# Shaping a minibinder around a tyrosine on a Sphingobium Mor domain protein

A tyrosine sits on a strand of the target, a Mor transcription activator domain-containing protein from Sphingobium, with arginines, histidines and prolines sharing its binding site. The binder is a 65-residue helical miniprotein. All structures and binding outcomes here are computed, not measured.

Target sequence: MRGPGSYHGSDIFQAVADVIGVEATEKLCRALGGTRLYVPATIGAHHPIAVAVGPESAAKIADHFHRTVLALPKGLSRRERVLELRRTTEMTVQEIALATDYTEAGVYKILAEERGGQLDLFNTRIR

Starting binder: DNKLSIEEVARFLRKLSPDLARRFIELIKQGKSLEDAIDAIGDEMLDRGMYKYYYEFADFLGENQ

Co-folded model of the target and the binder:
Amino acid sequence: MRGPGSYHGSDIFQAVADVIGVEATEKLCRALGGTRLYVPATIGAHHPIAVAVGPESAAKIADHFHRTVLALPKGLSRRERVLELRRTTEMTVQEIALATDYTEAGVYKILAEERGGQLDLFNTRIR
Amino acid sequence: DNKLSIEEVARFLRKLSPDLARRFIELIKQGKSLEDAIDAIGDEMLDRGMYKYYYEFADFLGENQ
Repeated sequence: MRGPGSYHGSDIFQAVADVIGVEATEKLCRALGGTRLYVPATIGAHHPIAVAVGPESAAKIADHFHRTVLALPKGLSRRERVLELRRTTEMTVQEIALATDYTEAGVYKILAEERGGQLDLFNTRIR
Repeated sequence: DNKLSIEEVARFLRKLSPDLARRFIELIKQGKSLEDAIDAIGDEMLDRGMYKYYYEFADFLGENQ
């Protein structure tokens, strides 16, 4: 299981996904999330969009979004994903580590750093 | 109301690179529309590997979209 780059429910994400599909949009946002991209009438091979998703998907983006600026949503880093899972789910440290591709020790370290270095000596499993 | 003028684009490009601003103006003088000239300048930035300028230009365009 890989650590996800999670994109919150952005209107821009959905608009692009309606054109090129969710998988290609995730690829685009993984490569270019958090940037603004100018979409010309014709996307050339050197354009960051074409590099990220290939010429077919880039052509569809140009056809639908030409001469606009796309503000691609920023995905969460692996570290930020750990913190999100801790806040929003009942997952254990073991489950979080698997979902984010960290060791359990790595997850404990991230959670301890967020709490200002506090160590929970009586509960080594965080729920 | 959210449309950019030729002068506004040229002024921004001069801050970035006087050479790009000159080329932008030449495209306008040749009869290119504002939109076609913007496309051409953006393409030139990418073709020359000027990605920092490209992203700054995209930010500028998005602020005025």

The target's tyrosine is Tyr38, and the starting binder meets it with helices 3 and 4. Helix 3 also reaches target Arg67 and the loop bearing His46 and His47, while helix 4 lies along target Leu37.

Each trial makes substitutions in the binder and is compared with the reference, the best design so far. Substitutions carry forward only when a variant becomes the reference.

## 1. p.Asp36Gln and p.Ile38Lys

The predicted binding call for p.Asp36Gln with p.Ile38Lys is a large loss. In helix 3 of the reference, Asp36 forms a salt bridge with target Arg67, and Ile38 rests against target Tyr38. The variant cannot be placed reliably. Removing an acid and adding a base near an arginine may be unfavorable, but the two effects are not separated.

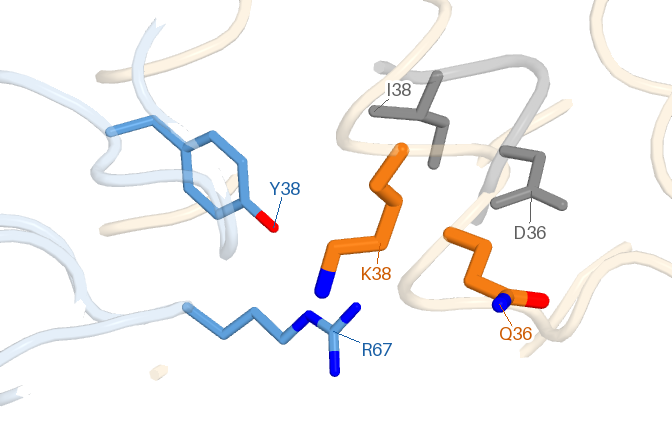
Binder p.Ile38Lys and p.Asp36Gln, with old side chains in gray, new ones in orange, and target Tyr38 and Arg67 in blue. Each close-up shows one of several predicted models, with close polar atoms joined by dashes; the description keeps to bonds found in a majority of the models.

## 2. p.Asp59Pro

The binder is changed by p.Asp59Pro, and modelled binding is severely impaired. Asp59 only grazes target Arg36, yet the variant has no dependable bound arrangement. Proline lacks the backbone hydrogen that a helix uses for hydrogen bonding, so it probably distorts helix 4.

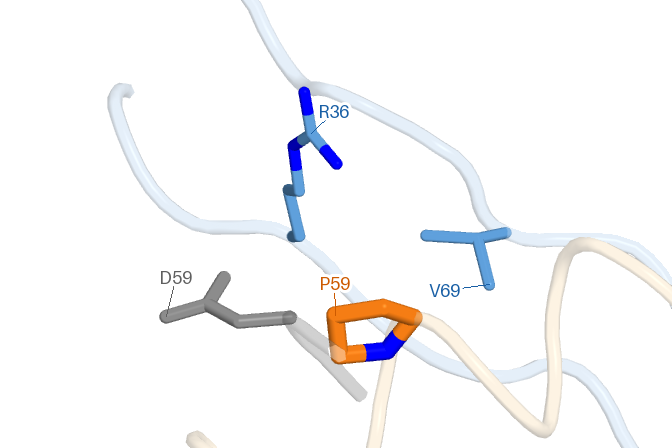
Binder p.Asp59Pro, overlaid on the reference pose near target Arg36 and Val69.

## 3. p.Asp39Arg

Carrying p.Asp39Arg, the binder is expected to attach far less firmly. From helix 3, Asp39 hydrogen-bonds to target Tyr38 and the Ala41 backbone, lies against Tyr38 and Pro40, and forms a salt bridge with Arg67. No convincing complex emerges with arginine, which is plausibly too long for this niche and repels Arg67.

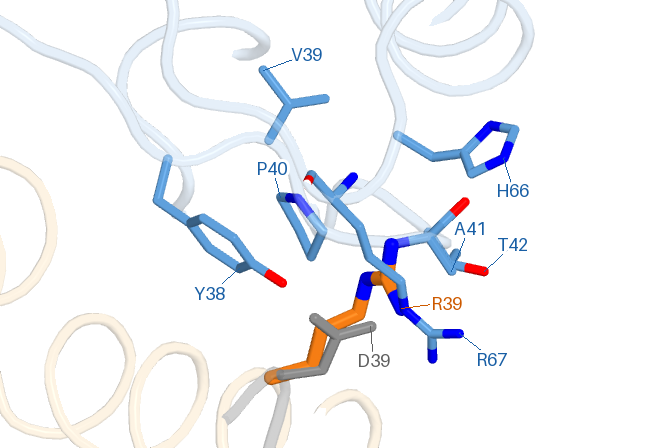
Binder p.Asp39Arg on the reference pose, among target residues including Tyr38, Pro40, Ala41 and Arg67.

## 4. p.Asp36Trp

For p.Asp36Trp, the computed binding call is a loss. The salt bridge to target Arg67 gives way to a glancing touch, and binder Ala58 loses contact with target Tyr38. A bulky ring seems a poor replacement for a small polar partner to the arginine.

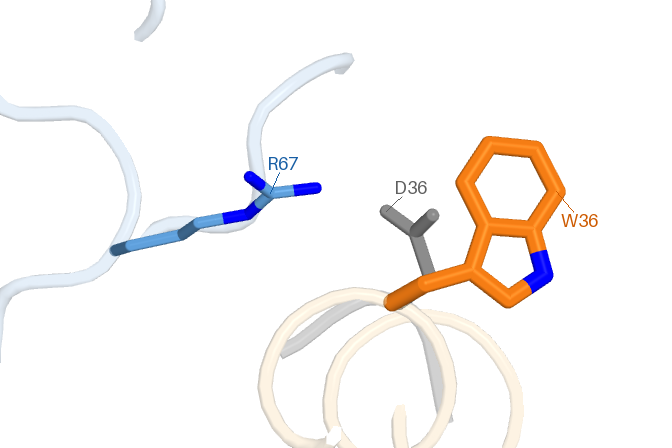
Binder p.Asp36Trp beside target Arg67.

## 5. p.Glu35Gln and p.Gly62Met

The binder receives p.Glu35Gln and p.Gly62Met, and severe impairment of binding is predicted. Glu35 in helix 3 lies against target Arg67, while Gly62 in helix 4 skims target Arg36 and Val69. The variant's placement is uncertain. Lost charge, added bulk or both could be responsible.

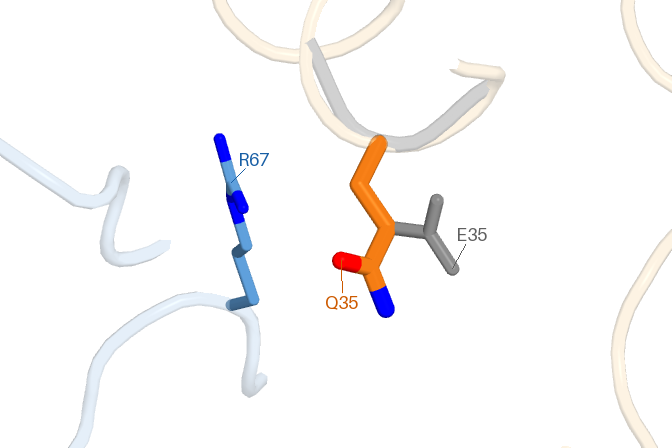
Binder p.Glu35Gln, superimposed on the reference pose beside target Arg67.

## 6. p.Glu35Lys and p.Glu63His

With p.Glu35Lys and p.Glu63His, the binder is predicted to hold far less firmly. Glu35 leans on target Arg67, and Glu63 in helix 4 just reaches target Arg36. The variant finds no reliable position. Both substitutions remove an acid near an arginine, which suggests a charge mismatch without showing which matters more.

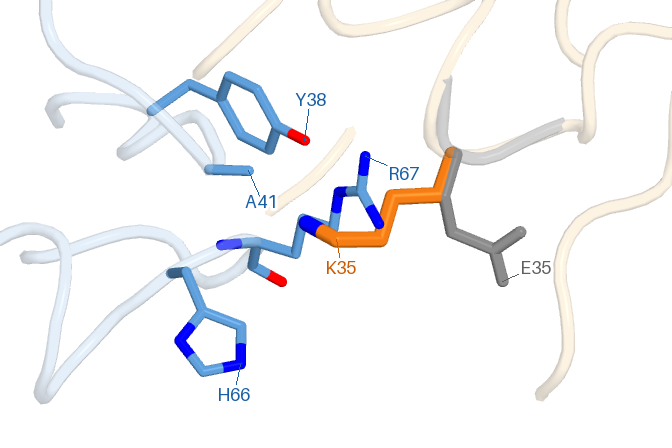
Binder p.Glu35Lys on the reference pose, with target Tyr38, Ala41, His66 and Arg67.

## 7. p.Leu46Ile

The modelled binding call for p.Leu46Ile is essentially no change. Leu46 in helix 3 covers target His47 and Pro48, and isoleucine also reaches His46. Binder Tyr51 takes over from Tyr54 against target Pro48. These similar hydrophobic side chains appear interchangeable, and the reference keeps leucine.

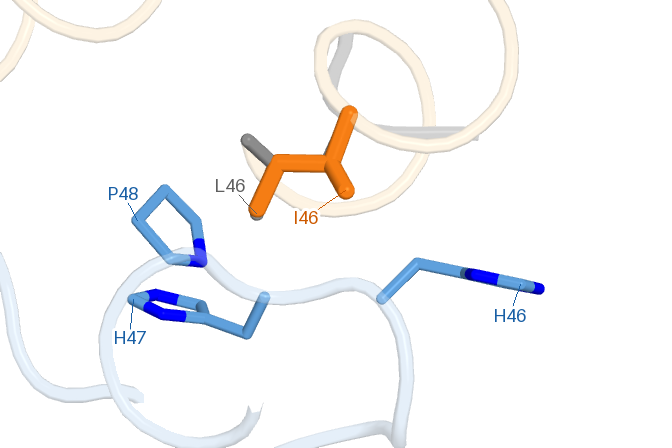
Binder p.Leu46Ile with target His46, His47 and Pro48.

## 8. p.Asn2Phe and p.Asp59Asn

The binder is changed by p.Asn2Phe and p.Asp59Asn, and predicted binding is enhanced. Asn2, in the N-terminal loop, has no lasting contact, whereas Phe2 settles against target Tyr38. Position 59 only brushes target Arg36, before and after. Contact between aromatic rings is a plausible explanation, though the substitutions arrive together. Both enter the new reference.

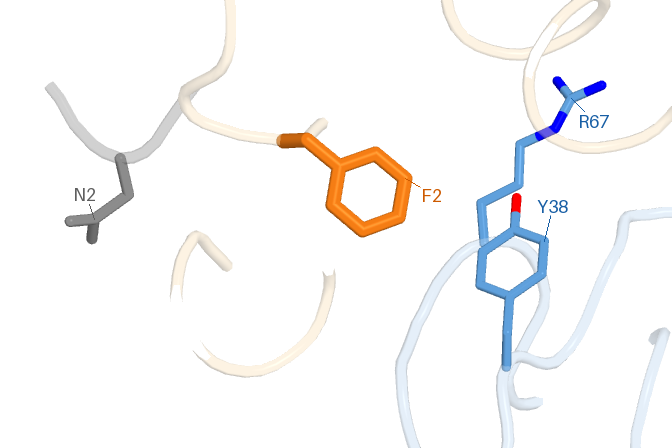
Binder p.Asn2Phe near target Tyr38 and Arg67, with the old binder overlaid on the new pose.

## 9. p.Glu35Tyr

Carrying p.Glu35Tyr, the binder is expected to attach much less firmly. Tyrosine still lies against target Arg67, but binder Tyr54 loses its packing with target Pro48, as does binder Gln65 with target Thr68. Touching the arginine is apparently not enough: glutamate's charge or slimmer shape may matter.

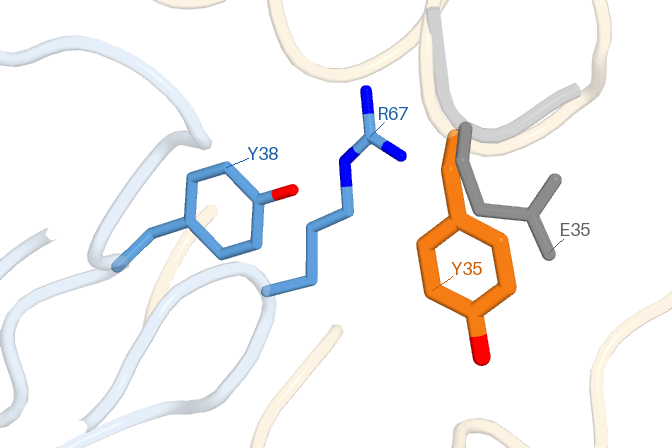
Binder p.Glu35Tyr with target Tyr38 and Arg67.

## 10. p.Phe2Gly

The predicted binding call for p.Phe2Gly is a loss. The contact with target Tyr38 disappears along with the ring. Since binder Asn59 stays in place, this supports a contribution from Phe2 in trial 8, although glycine may also loosen the loop.

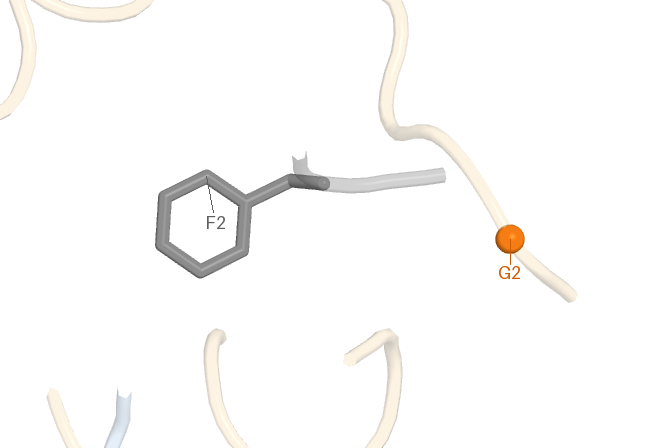
Binder p.Phe2Gly, with the old binder on the new pose and no target residue near enough to draw.

## 11. p.Asp1Asn and p.Glu63Asp

The binder takes p.Asp1Asn and p.Glu63Asp, and computed binding improves. Asp1 has no stable contact, while Asn1 lightly touches target Arg67. Asp63 forms a salt bridge with target Arg36, which Glu63 only grazes. The shorter acid may present its charge better, but neither substitution is tested alone. This variant becomes the reference.

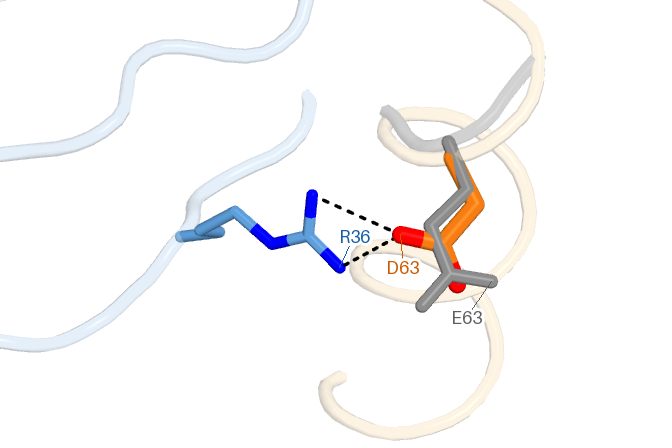
Binder p.Glu63Asp beside target Arg36.

## 12. p.Phe2Leu and p.Asp39Ala

With p.Phe2Leu and p.Asp39Ala, the binder is modelled as attaching far less firmly. In the current reference, Phe2 spans target Tyr38, Arg67 and Val69. Alanine cannot reproduce the polar bonds from Asp39 to target Tyr38, Ala41 and Arg67, and no trustworthy complex results. This agrees with trial 3, though losing the ring may contribute.

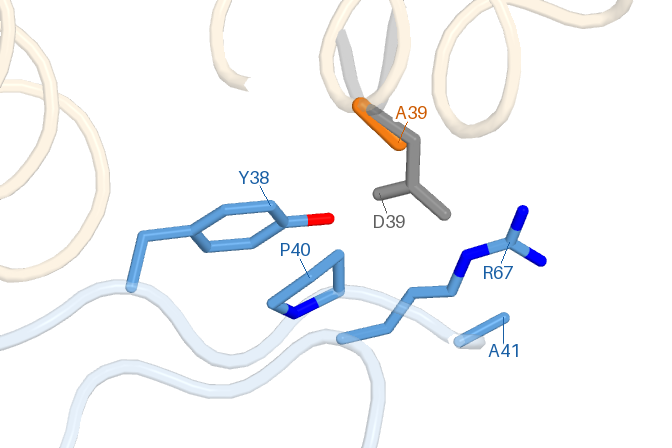
Binder p.Asp39Ala on the reference pose, with target Tyr38, Pro40, Ala41 and Arg67.

## 13. p.Asp36Glu and p.Ala58Leu

For p.Asp36Glu with p.Ala58Leu, the computed binding call is a large loss. Asp36 pairs with target Arg67, and Ala58 in helix 4 fits against target Leu37 and Tyr38. The variant's pose is unresolved. Because glutamate keeps the charge, crowding by leucine is a reasonable suspicion, but the longer acid cannot be cleared.

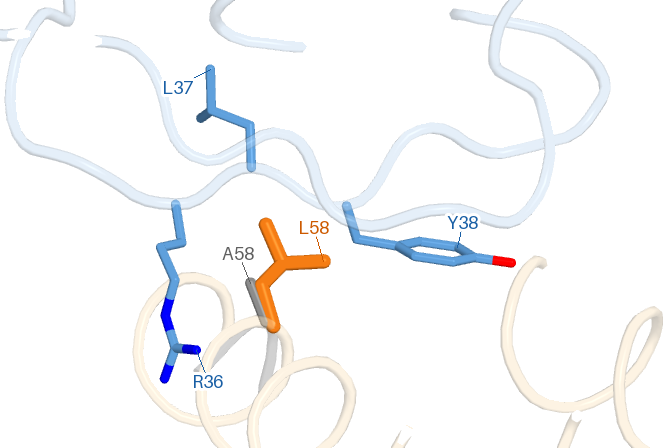
Binder p.Ala58Leu, overlaid on the reference pose by target Arg36, Leu37 and Tyr38.

## 14. p.Gly42Val

The binder is changed by p.Gly42Val, and enhanced binding is predicted. Gly42 in helix 3 makes no consistent contact, whereas valine presses against target Tyr38, probably filling a gap beside the ring. Binder Asn1 and Tyr51 gain hydrogen bonds to the target backbone at Arg67 and His46, respectively. Target His46 also gains packing from binder Leu46 but loses its hydrogen bond with binder Asp47. Val42 joins the reference.

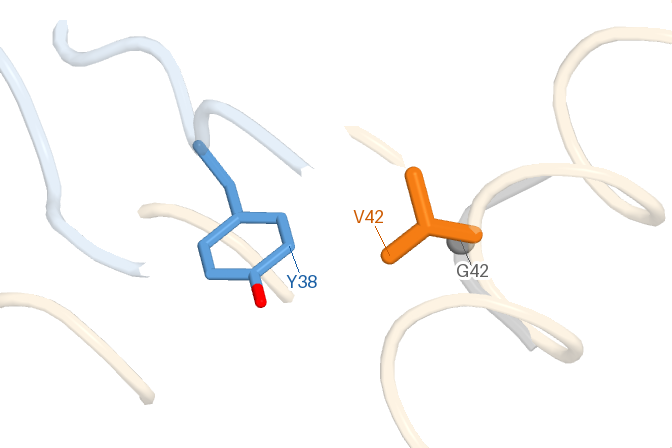
Binder p.Gly42Val beside target Tyr38.

## 15. p.Leu46Thr and p.Tyr53Lys

Carrying p.Leu46Thr and p.Tyr53Lys, the binder is expected to attach about as firmly. Threonine keeps leucine's contact with target His47 but not with His46 or Pro48. Position 53 in helix 4 has no regular partner either way. Binder Tyr54 gains packing against target His47, perhaps compensating, while binder Asn1 loses its hydrogen bond. The reference stands.

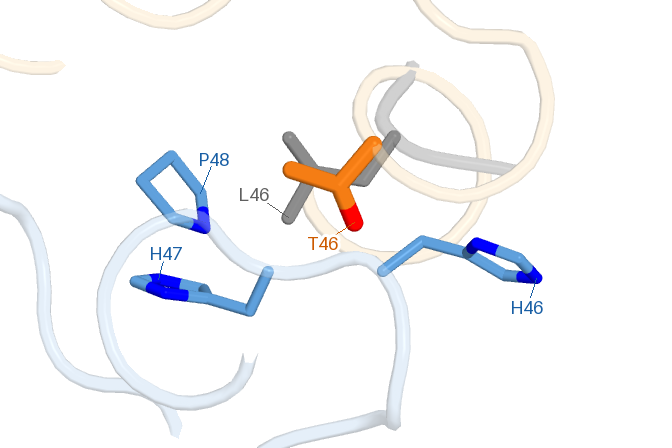
Binder p.Leu46Thr with target His46, His47 and Pro48.

## 16. p.Asp36Asn and p.Asn59Ser

The predicted binding call for p.Asp36Asn with p.Asn59Ser is little or no change. Asn36 replaces the salt bridge to target Arg67 with a hydrogen bond. Asn59 by now hydrogen-bonds to target Arg36, including through the backbone, and serine keeps those bonds while losing the packing. Small polar groups seem sufficient at both positions. Neither substitution is kept.

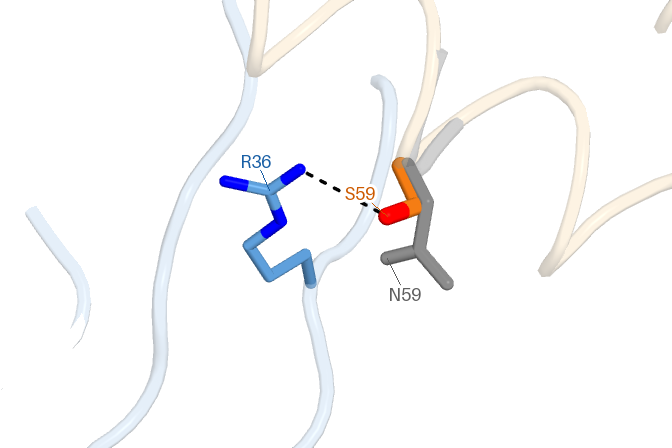
Binder p.Asn59Ser beside target Arg36.

## 17. p.Tyr54Leu

The binder receives p.Tyr54Leu, and modelled binding is greatly impaired. From helix 4, Tyr54 nestles against target Leu37, Tyr38 and Pro48, and hydrogen-bonds to His47 and the Tyr38 backbone. Leucine sustains none of this, and binder Asn1 and Tyr51 lose contacts too. The site probably needs tyrosine's reach and hydroxyl as well as its hydrophobic surface.

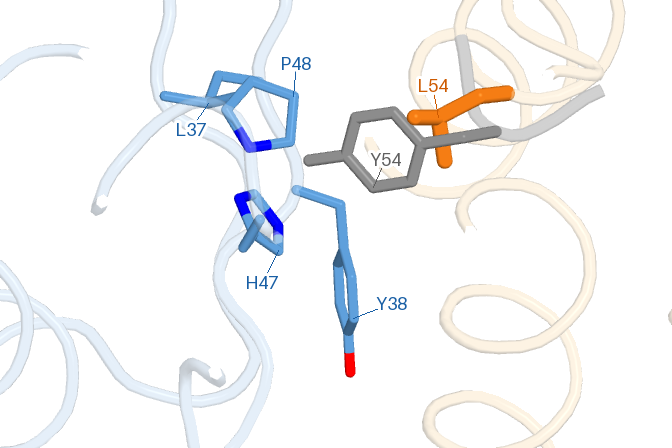
Binder p.Tyr54Leu among target Leu37, Tyr38, His47 and Pro48.

## 18. p.Phe2His and p.Asp63Asn

With p.Phe2His and p.Asp63Asn, the binder is predicted to hold with roughly equal firmness. His2 gives up the contacts with target Tyr38, Arg67 and Val69, and binder Asn1 loses its hydrogen bond. At target Arg36, Asn63 trades the salt bridge for a hydrogen bond, binder Gly62 gains a backbone bond, and binder Asn59 loses its bonds. The contacts do not readily explain why this costs so little. The reference is unchanged.

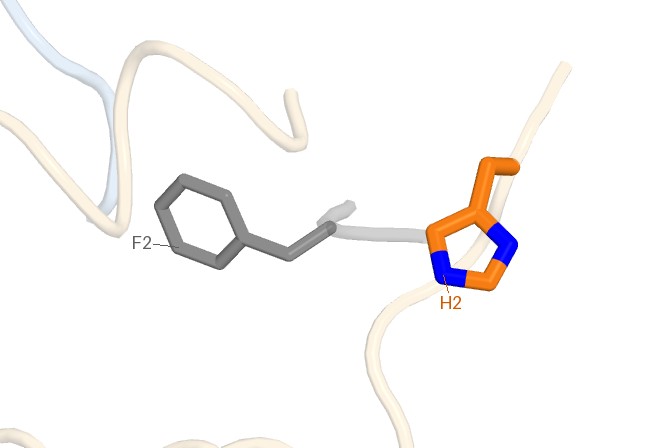
Binder p.Phe2His, with the old binder overlaid on the new pose and no target residue within drawing range.

## The resulting design and what the target favors

The best design comes from trial 14 and carries p.Asp1Asn, p.Asn2Phe, p.Gly42Val, p.Asp59Asn and p.Glu63Asp. Its predicted binding is far better than that of the starting binder, and its interface is modelled with confidence.

Final binder: NFKLSIEEVARFLRKLSPDLARRFIELIKQGKSLEDAIDAIVDEMLDRGMYKYYYEFANFLGDNQ

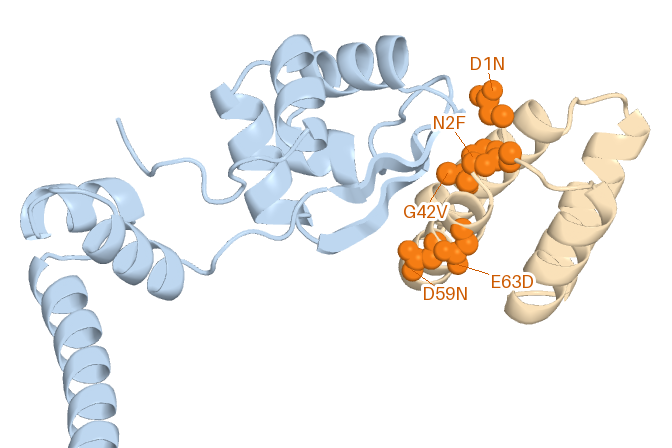
The final complex, with the target in pale blue, the binder in pale orange, and side chains that differ from the start as orange spheres.

The predictions favor a binder that surrounds target Tyr38. Binder Asp39 and Tyr54 anchor the interface, one a short acid and the other an aromatic with a hydroxyl, and each combines packing with hydrogen bonds. Binder Ile38, Val42, Ala58 and Leu61 supply hydrophobic cover, with valine at 42 the only gain traced to a lone substitution. Phenylalanine at binder position 2 is preferred to glycine, although histidine is tolerated alongside Asn63.

Near target Arg67 and Arg36, the predictions favor acidic or small polar side chains: glutamate at binder position 35, aspartate or asparagine at 36 and 63, and asparagine or serine at 59. These alternatives come from paired substitutions. Binder position 46, facing the target's histidines, is forgiving and accepts leucine, isoleucine or, alongside Lys53, threonine.

The predictions disfavor arginine at binder position 39, leucine at 54, large aromatics at 35 or 36, and proline at 59 in helix 4. Paired trials also counsel caution with alanine at 39, lysine at 35 or 38, and added bulk at 58 or 62.